# Mutating a minibinder against a Pseudoclavibacter DUF4913 protein

The target was a DUF4913 domain-containing protein from Pseudoclavibacter.

Target sequence: MTGGRDAPQGAESAPGRQFATLDDFVREFIGRSCARRVDGRTRVWSARWWDSPEAVLRLRGLWQAWEALKDVPGGASLWFRDHADYHLGVLFSPDGPFESSPDVRDSTSRRGDDLPCAPPPPGHEVTGLTCSTDAAEPPARDRGRL

Starting binder: MSLEEEFKEFLRRFRLRPIDQSMLAEIFEDIERNGFSPMDEKQLEFLIELYEREYPPAAEALRKILERAKQ

All structures and binding outcomes here are a model's in silico predictions, not measurements.

## Trial 1: E26V

Each trial was made from the template, the best design so far, which at first was the starting binder. Binder E26, in helix 2, packed against target L57 and R60 and made backbone hydrogen bonds involving R60 and G61. Replacing it with valine left predicted binding about the same, so the template was kept.

In a shifted pose, V26 retained the R60 backbone bond and packed against R60 and Q64. Binder M23 reached target H87, while binder R33 and P38 lost their packing on T130 and E125. The gains and losses may have cancelled.

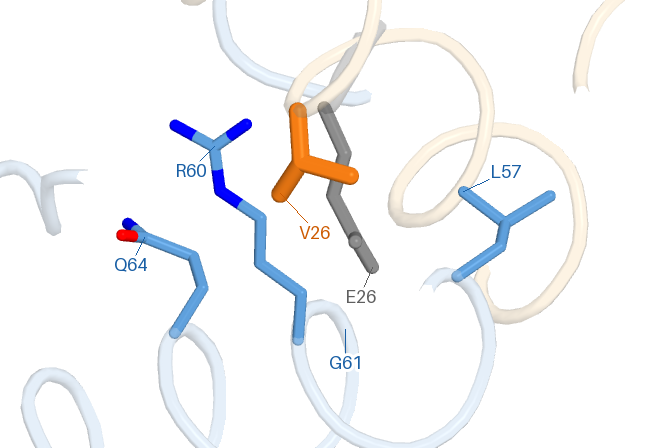
E26V beside target L57, R60, G61 and Q64, with the old side chain gray, the new one orange and the target's residues blue. Throughout, dashed lines are the polar contacts of just the one model drawn; a bond that most other predictions lack is treated as absent in the text.

## Trial 2: L16N/M39S/K42R/F46N

Three of these mutations fell in binder helix 3, where M39 touched target P53, V56 and E125, K42 touched P53, and F46 touched E54 and L57. Binder L16, in a loop, had no consistent contact.

The variant was a far poorer predicted binder, and the model could not place it reliably. Exchanging methionine and phenylalanine for small polar residues plausibly stripped away hydrophobic packing, although no mutation was tested alone.

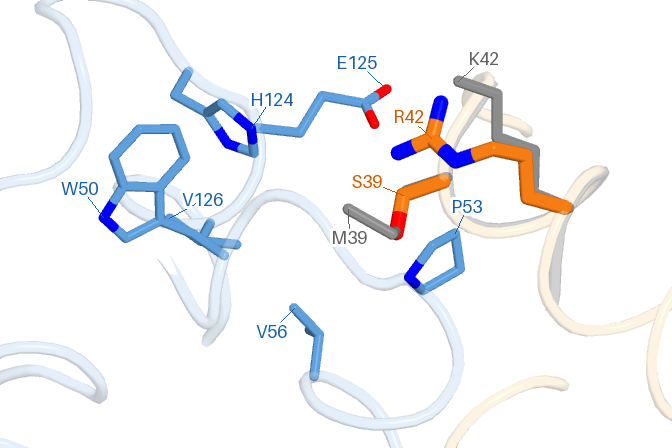
M39S and K42R overlaid on the template's pose, near target P53, V56 and E125.

## Trial 3: M23I/P38K/K42M/Y55L

Binder M23 rested on target L57, P38 on E125 and K42 on P53, while loop residue Y55 made no lasting contact. Changing all four was predicted to weaken binding greatly.

No dependable pose emerged, so contacts could not explain the result. Branched isoleucine may have fitted less well than flexible methionine, or losing proline may have altered the start of helix 3.

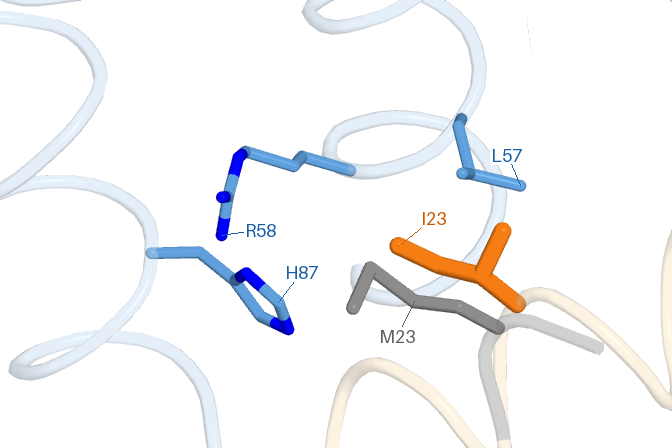
M23I superimposed on the template's pose, with target L57, R58 and H87.

## Trial 4: R17H/E26K/Q43E/Y55F

In the template, binder R17 hydrogen-bonded to target Y86, and E26 lay against L57 and R60. Binder Q43 packed on P53 and L57 and hydrogen-bonded to the P53 backbone; Y55 had no regular partner.

This combination ranked far lower, with its placement on the target uncertain. Lysine at position 26 might have been repelled by target R60, and glutamate at 43 would lack glutamine's hydrogen-bond donor. Neither effect was isolated here.

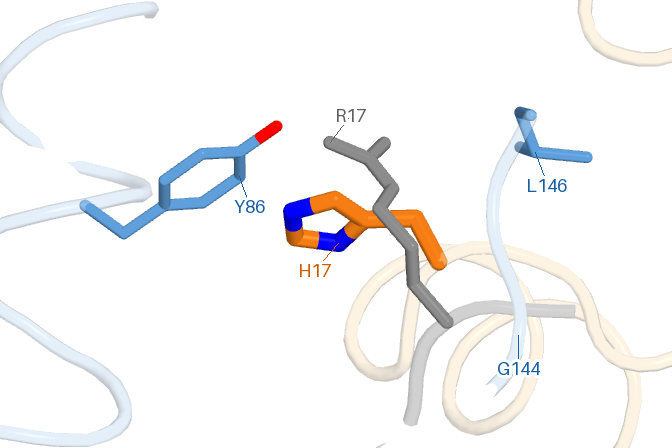
R17H laid onto the template's pose, near target Y86, G144 and L146.

## Trial 5: S22V

Binder S22, in helix 2, had no persistent contact with the target. With valine in its place, the design underperformed in silico and was set aside.

V22 only grazed target G61, while binder R33 lost its hydrogen bond to T130 and P38 its packing on E125. In this setting, the added hydrophobic surface apparently found too little to cover to offset those losses.

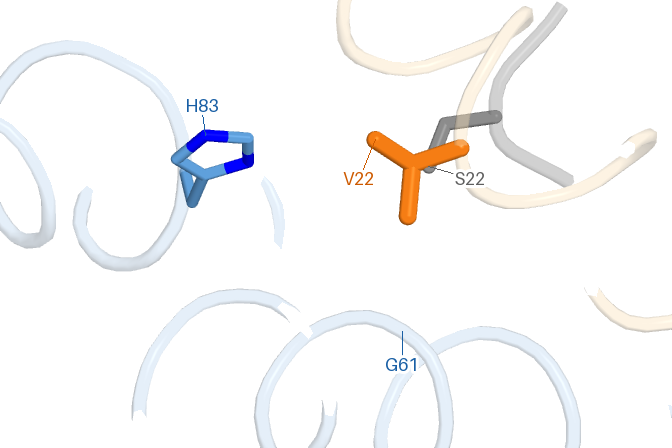
S22V with target G61 and H83.

## Trial 6: I19A/L24I/E26V/L62I

Binder I19 packed against target Y86 and H87, and E26 against L57 and R60. Neither L24 in helix 2 nor L62 in helix 4 touched the target consistently. The variant outperformed the template in silico by a wide margin and replaced it, carrying all four mutations forward.

A19 kept the Y86 and H87 packing and added a backbone hydrogen bond to H87. V26 packed on target R60 and Q64, and both new isoleucines stayed off the interface. Binder P18 now met target D82, S22 met G61, and R17 traded its Y86 hydrogen bond for packing. The R33–T130 hydrogen bond and P38–E125 packing were lost.

A smaller residue at 19 may have let the start of helix 2 settle closer to the target. E26V alone had been neutral, so the gain seemed to need at least one other mutation, but the credit could not be assigned.

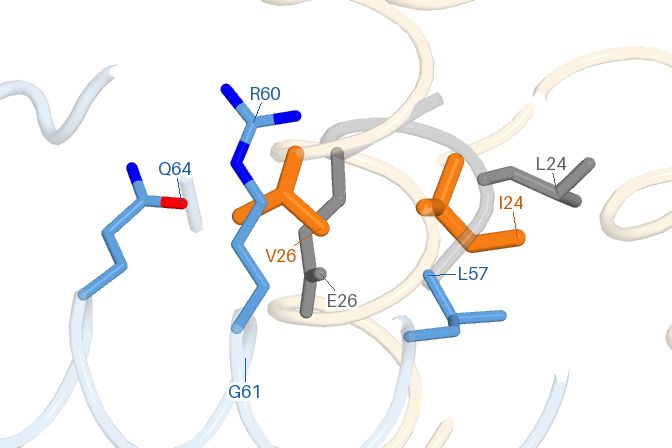
E26V and L24I, with target L57, R60, G61 and Q64.

## Trial 7: D30E

Binder D30, in helix 2, lightly touched target R60 and L129. Lengthening it to glutamate made the design less likely to bind, by the model.

E30 formed a salt bridge with R60 and packed on L129, but the pose shifted. The longer side chain may have gained these contacts at the expense of the overall fit.

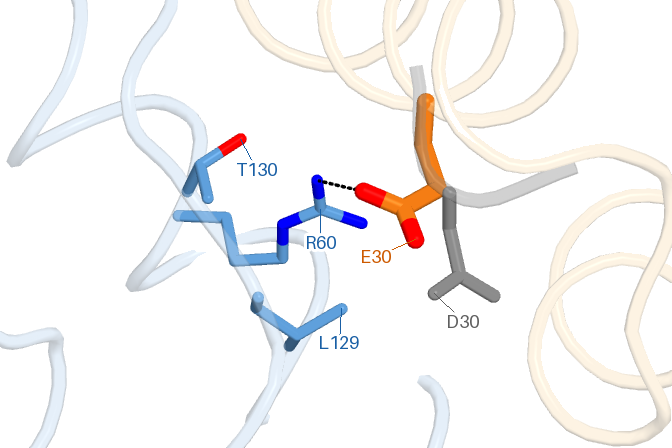
D30E among target R60, L129 and T130.

## Trial 8: L47W

Binder L47, in helix 3, packed against target L57. Substituting tryptophan was predicted to weaken binding sharply, and left no reliable pose.

Target L57 was also contacted by several other binder side chains, so there was probably little room for a bulky, rigid indole ring.

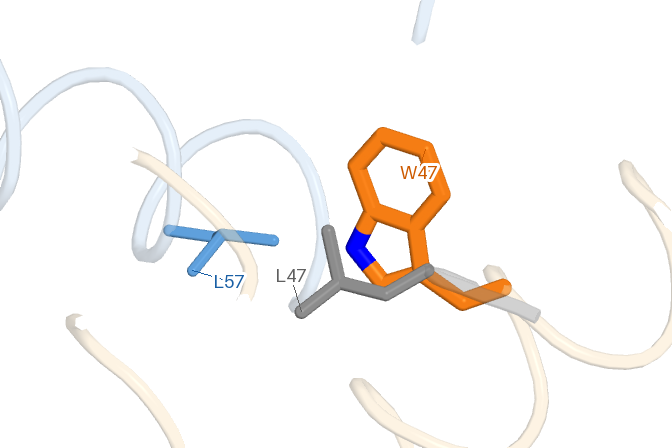
L47W next to target L57.

## Trial 9: Q43E

This mutation changed only the amide of binder Q43, which packed on target P53 and L57 and hydrogen-bonded to the P53 backbone. The variant ranked lower.

E43 kept the L57 contact and formed a salt bridge with target R60, but lost P53 as the pose moved. Glutamate cannot donate a hydrogen bond to a backbone carbonyl, which probably explained the loss. As in trial 7, a new salt bridge to R60 did not bring a better prediction.

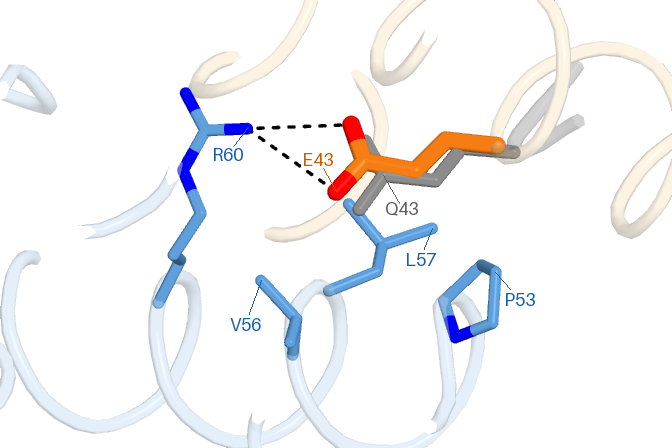
Q43E with target P53, V56, L57 and R60.

## Trial 10: L47Y

Tyrosine was next tried in place of binder L47, the leucine resting on target L57. The result was a much poorer predicted binder that the model could not position with confidence.

Together with trial 8, this suggested that large aromatic rings disrupted either the fit around L57 or the packing of the binder's own helices.

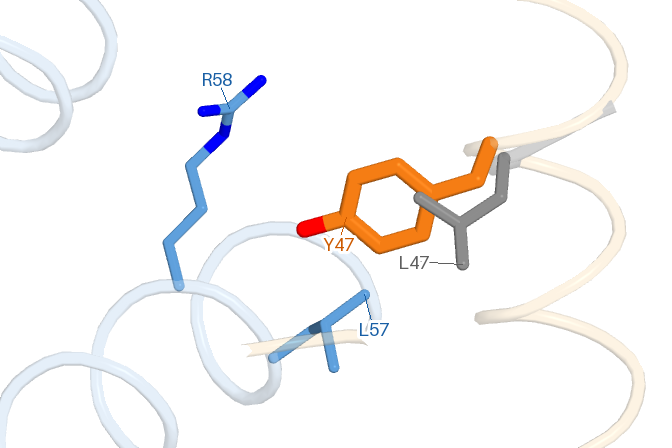
L47Y overlaid on the template's pose, beside target L57 and R58.

## Trial 11: S22V

The mutation from trial 5 was repeated in the current template, where binder S22 packed against target G61. This time it was predicted to strengthen binding, and the variant became the template.

V22 packed on both G61 and Q64. Binder N34 gained a hydrogen bond to the target G128 backbone, although A19 lost its backbone bond to H87. Glycine leaves an open patch on a helix that valine can cover, and the trial 6 mutations had probably brought position 22 close enough to do so. The same mutation thus had opposite effects in two backgrounds.

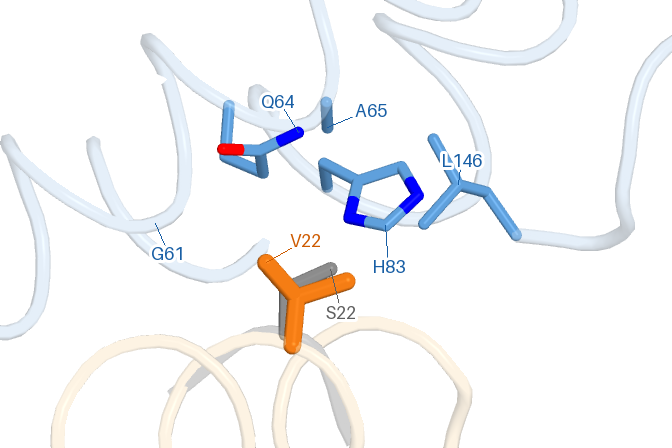
S22V with target G61, Q64, A65 and H83.

## Trial 12: Y55Q

Binder Y55 sat in a loop with no sustained target contact. Changing it to glutamine made little difference in silico, and the template stood.

Q55 also stayed off the interface, suggesting that the aromatic ring contributed little to predicted binding.

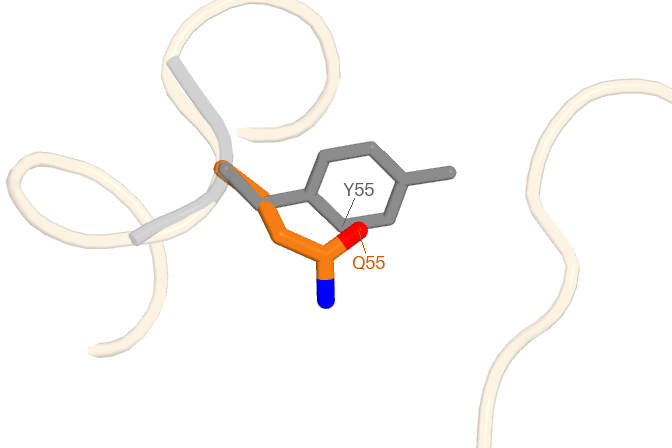
Y55Q, with no target residue near enough to be drawn.

## Trial 13: V22W/S37H/P38K/F46W

Binder V22 packed on target G61 and Q64, and F46 on E54 and L57, while S37 and P38 just brushed E125. With all four mutated, the design was far less likely to bind, by the model.

W22 left G61 and spread over target Q64, A65, A68 and H83. W46 added R58 packing and a hydrogen bond to E54. H37 had no steady partner, K38 still skimmed E125, and binder M39 gained target P53. However, the binder-to-target contacts P18–D82, D30–L129 and N34–G128 disappeared. The tryptophans may have propped helix 2 away from the surface, though the other mutations could also have contributed.

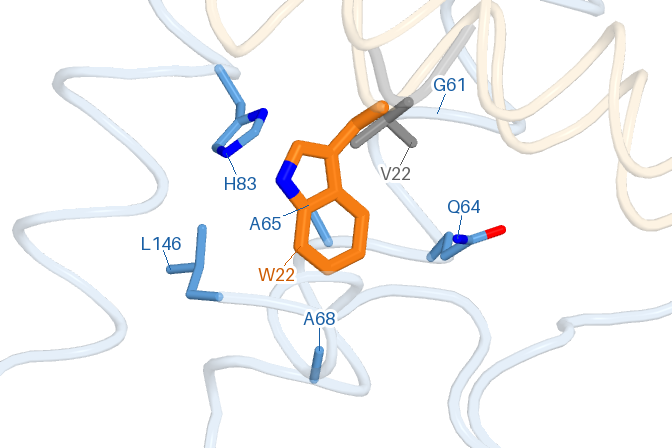
V22W with target G61, Q64, A65, A68 and H83.

## Trial 14: R33Q

Binder R33, late in helix 2, packed against target T130. The glutamine variant ranked about level with the template and was not adopted.

Q33 hydrogen-bonded to T130 instead, so the positive charge appeared dispensable.

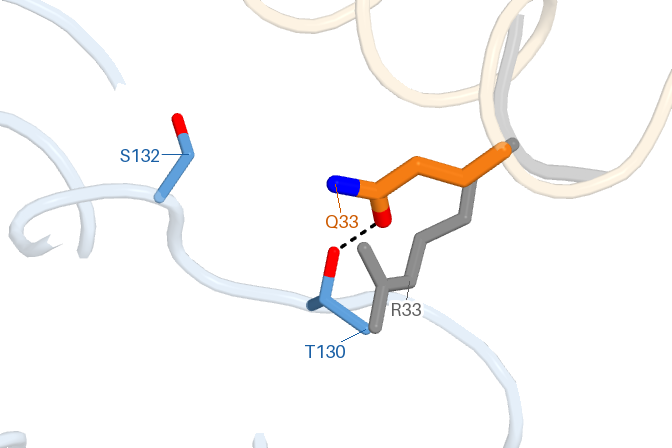
R33Q near target T130 and S132.

## Trial 15: R17M/A19L/D20E/D30E

Binder R17 packed on target Y86, A19 on Y86 and H87, and D30 on L129; D20 made only glancing contact with Y86. This set of mutations underperformed heavily in silico.

M17 and E30 kept their partners, E20 lost its touch on Y86, and L19 additionally reached target H83. The P18–D82 and N34–G128 contacts were lost. Restoring bulk at 19 may have pushed helix 2 outward, consistent with trial 6, but D30E had already been unfavorable alone and could have shared the blame.

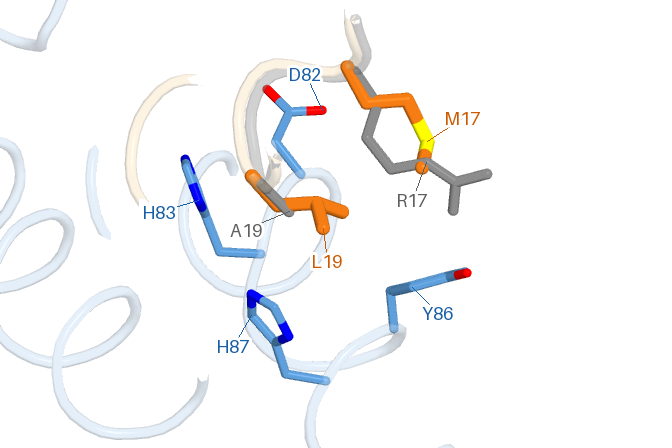
A19L and R17M with target D82, H83, Y86 and H87.

## Trial 16: R33T

Threonine replaced binder R33, which lay against target T130. Predicted binding was essentially unchanged, and the template was retained.

T33 scarcely reached T130. With arginine, glutamine and threonine ranking alike, this contact seemed to matter little.

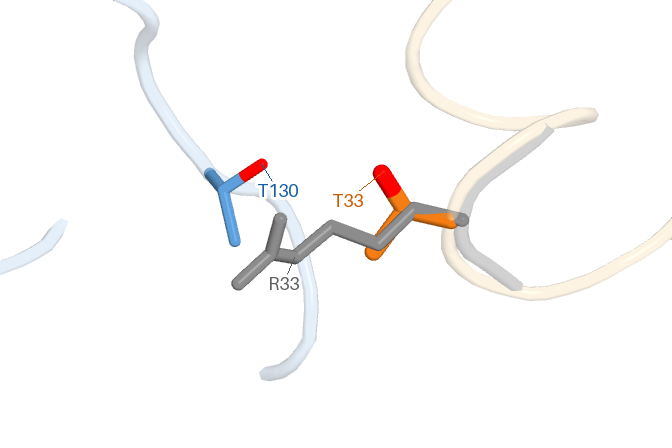
R33T beside target T130.

## The final design

The best design overall came from trial 11 and carried I19A/S22V/L24I/E26V/L62I. It was a far better predicted binder than the starting design, with a confidently modelled interface.

Final binder: MSLEEEFKEFLRRFRLRPADQVMIAVIFEDIERNGFSPMDEKQLEFLIELYEREYPPAAEAIRKILERAKQ

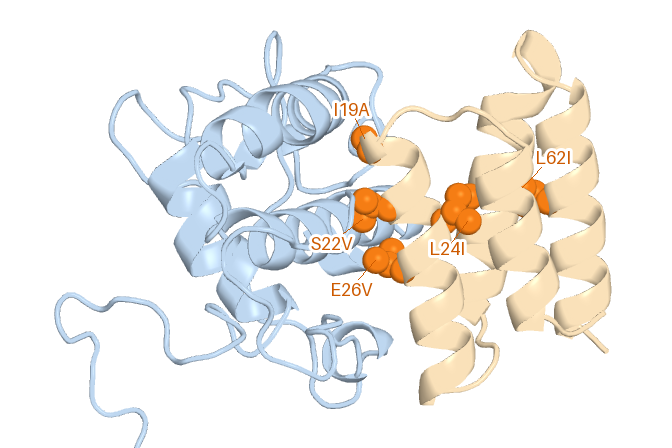
The whole final complex, with the target pale blue, the binder pale orange and the side chains that differ from the start as orange spheres.

## What this target wants from a binder

The predictions favored a close hydrophobic fit around target L57, supplied by binder M23 and I27 in helix 2 and by Q43, F46 and L47 in helix 3. Leucine was strongly preferred to large aromatics at 47, and glutamine to glutamate at 43, probably for its bond to the target P53 backbone. Binder M39 and K42 extended this face over target V56, E125, V126 and P53, though their individual roles were not isolated.

Along helix 2, the model favored compact side chains in combination: alanine at 19 against target Y86 and H87, valine at 22 over G61 and Q64, and valine at 26 against R60 and Q64. Valine at 22 helped only after the trial 6 mutations. Aspartate was preferred to glutamate at 30, beside target L129, whereas binder positions 33 and 55 tolerated the polar replacements tested singly.

The predictions argued against aromatic bulk at 47 and, less certainly, against large residues at 19 and 22 or small polar ones at 39 and 46. Although binder E29 paired with target R60 in the final design, glutamates that reached R60 from 30 or 43 shifted the pose and ranked lower. Overall, the model favored keeping both helices snugly seated over adding individual contacts.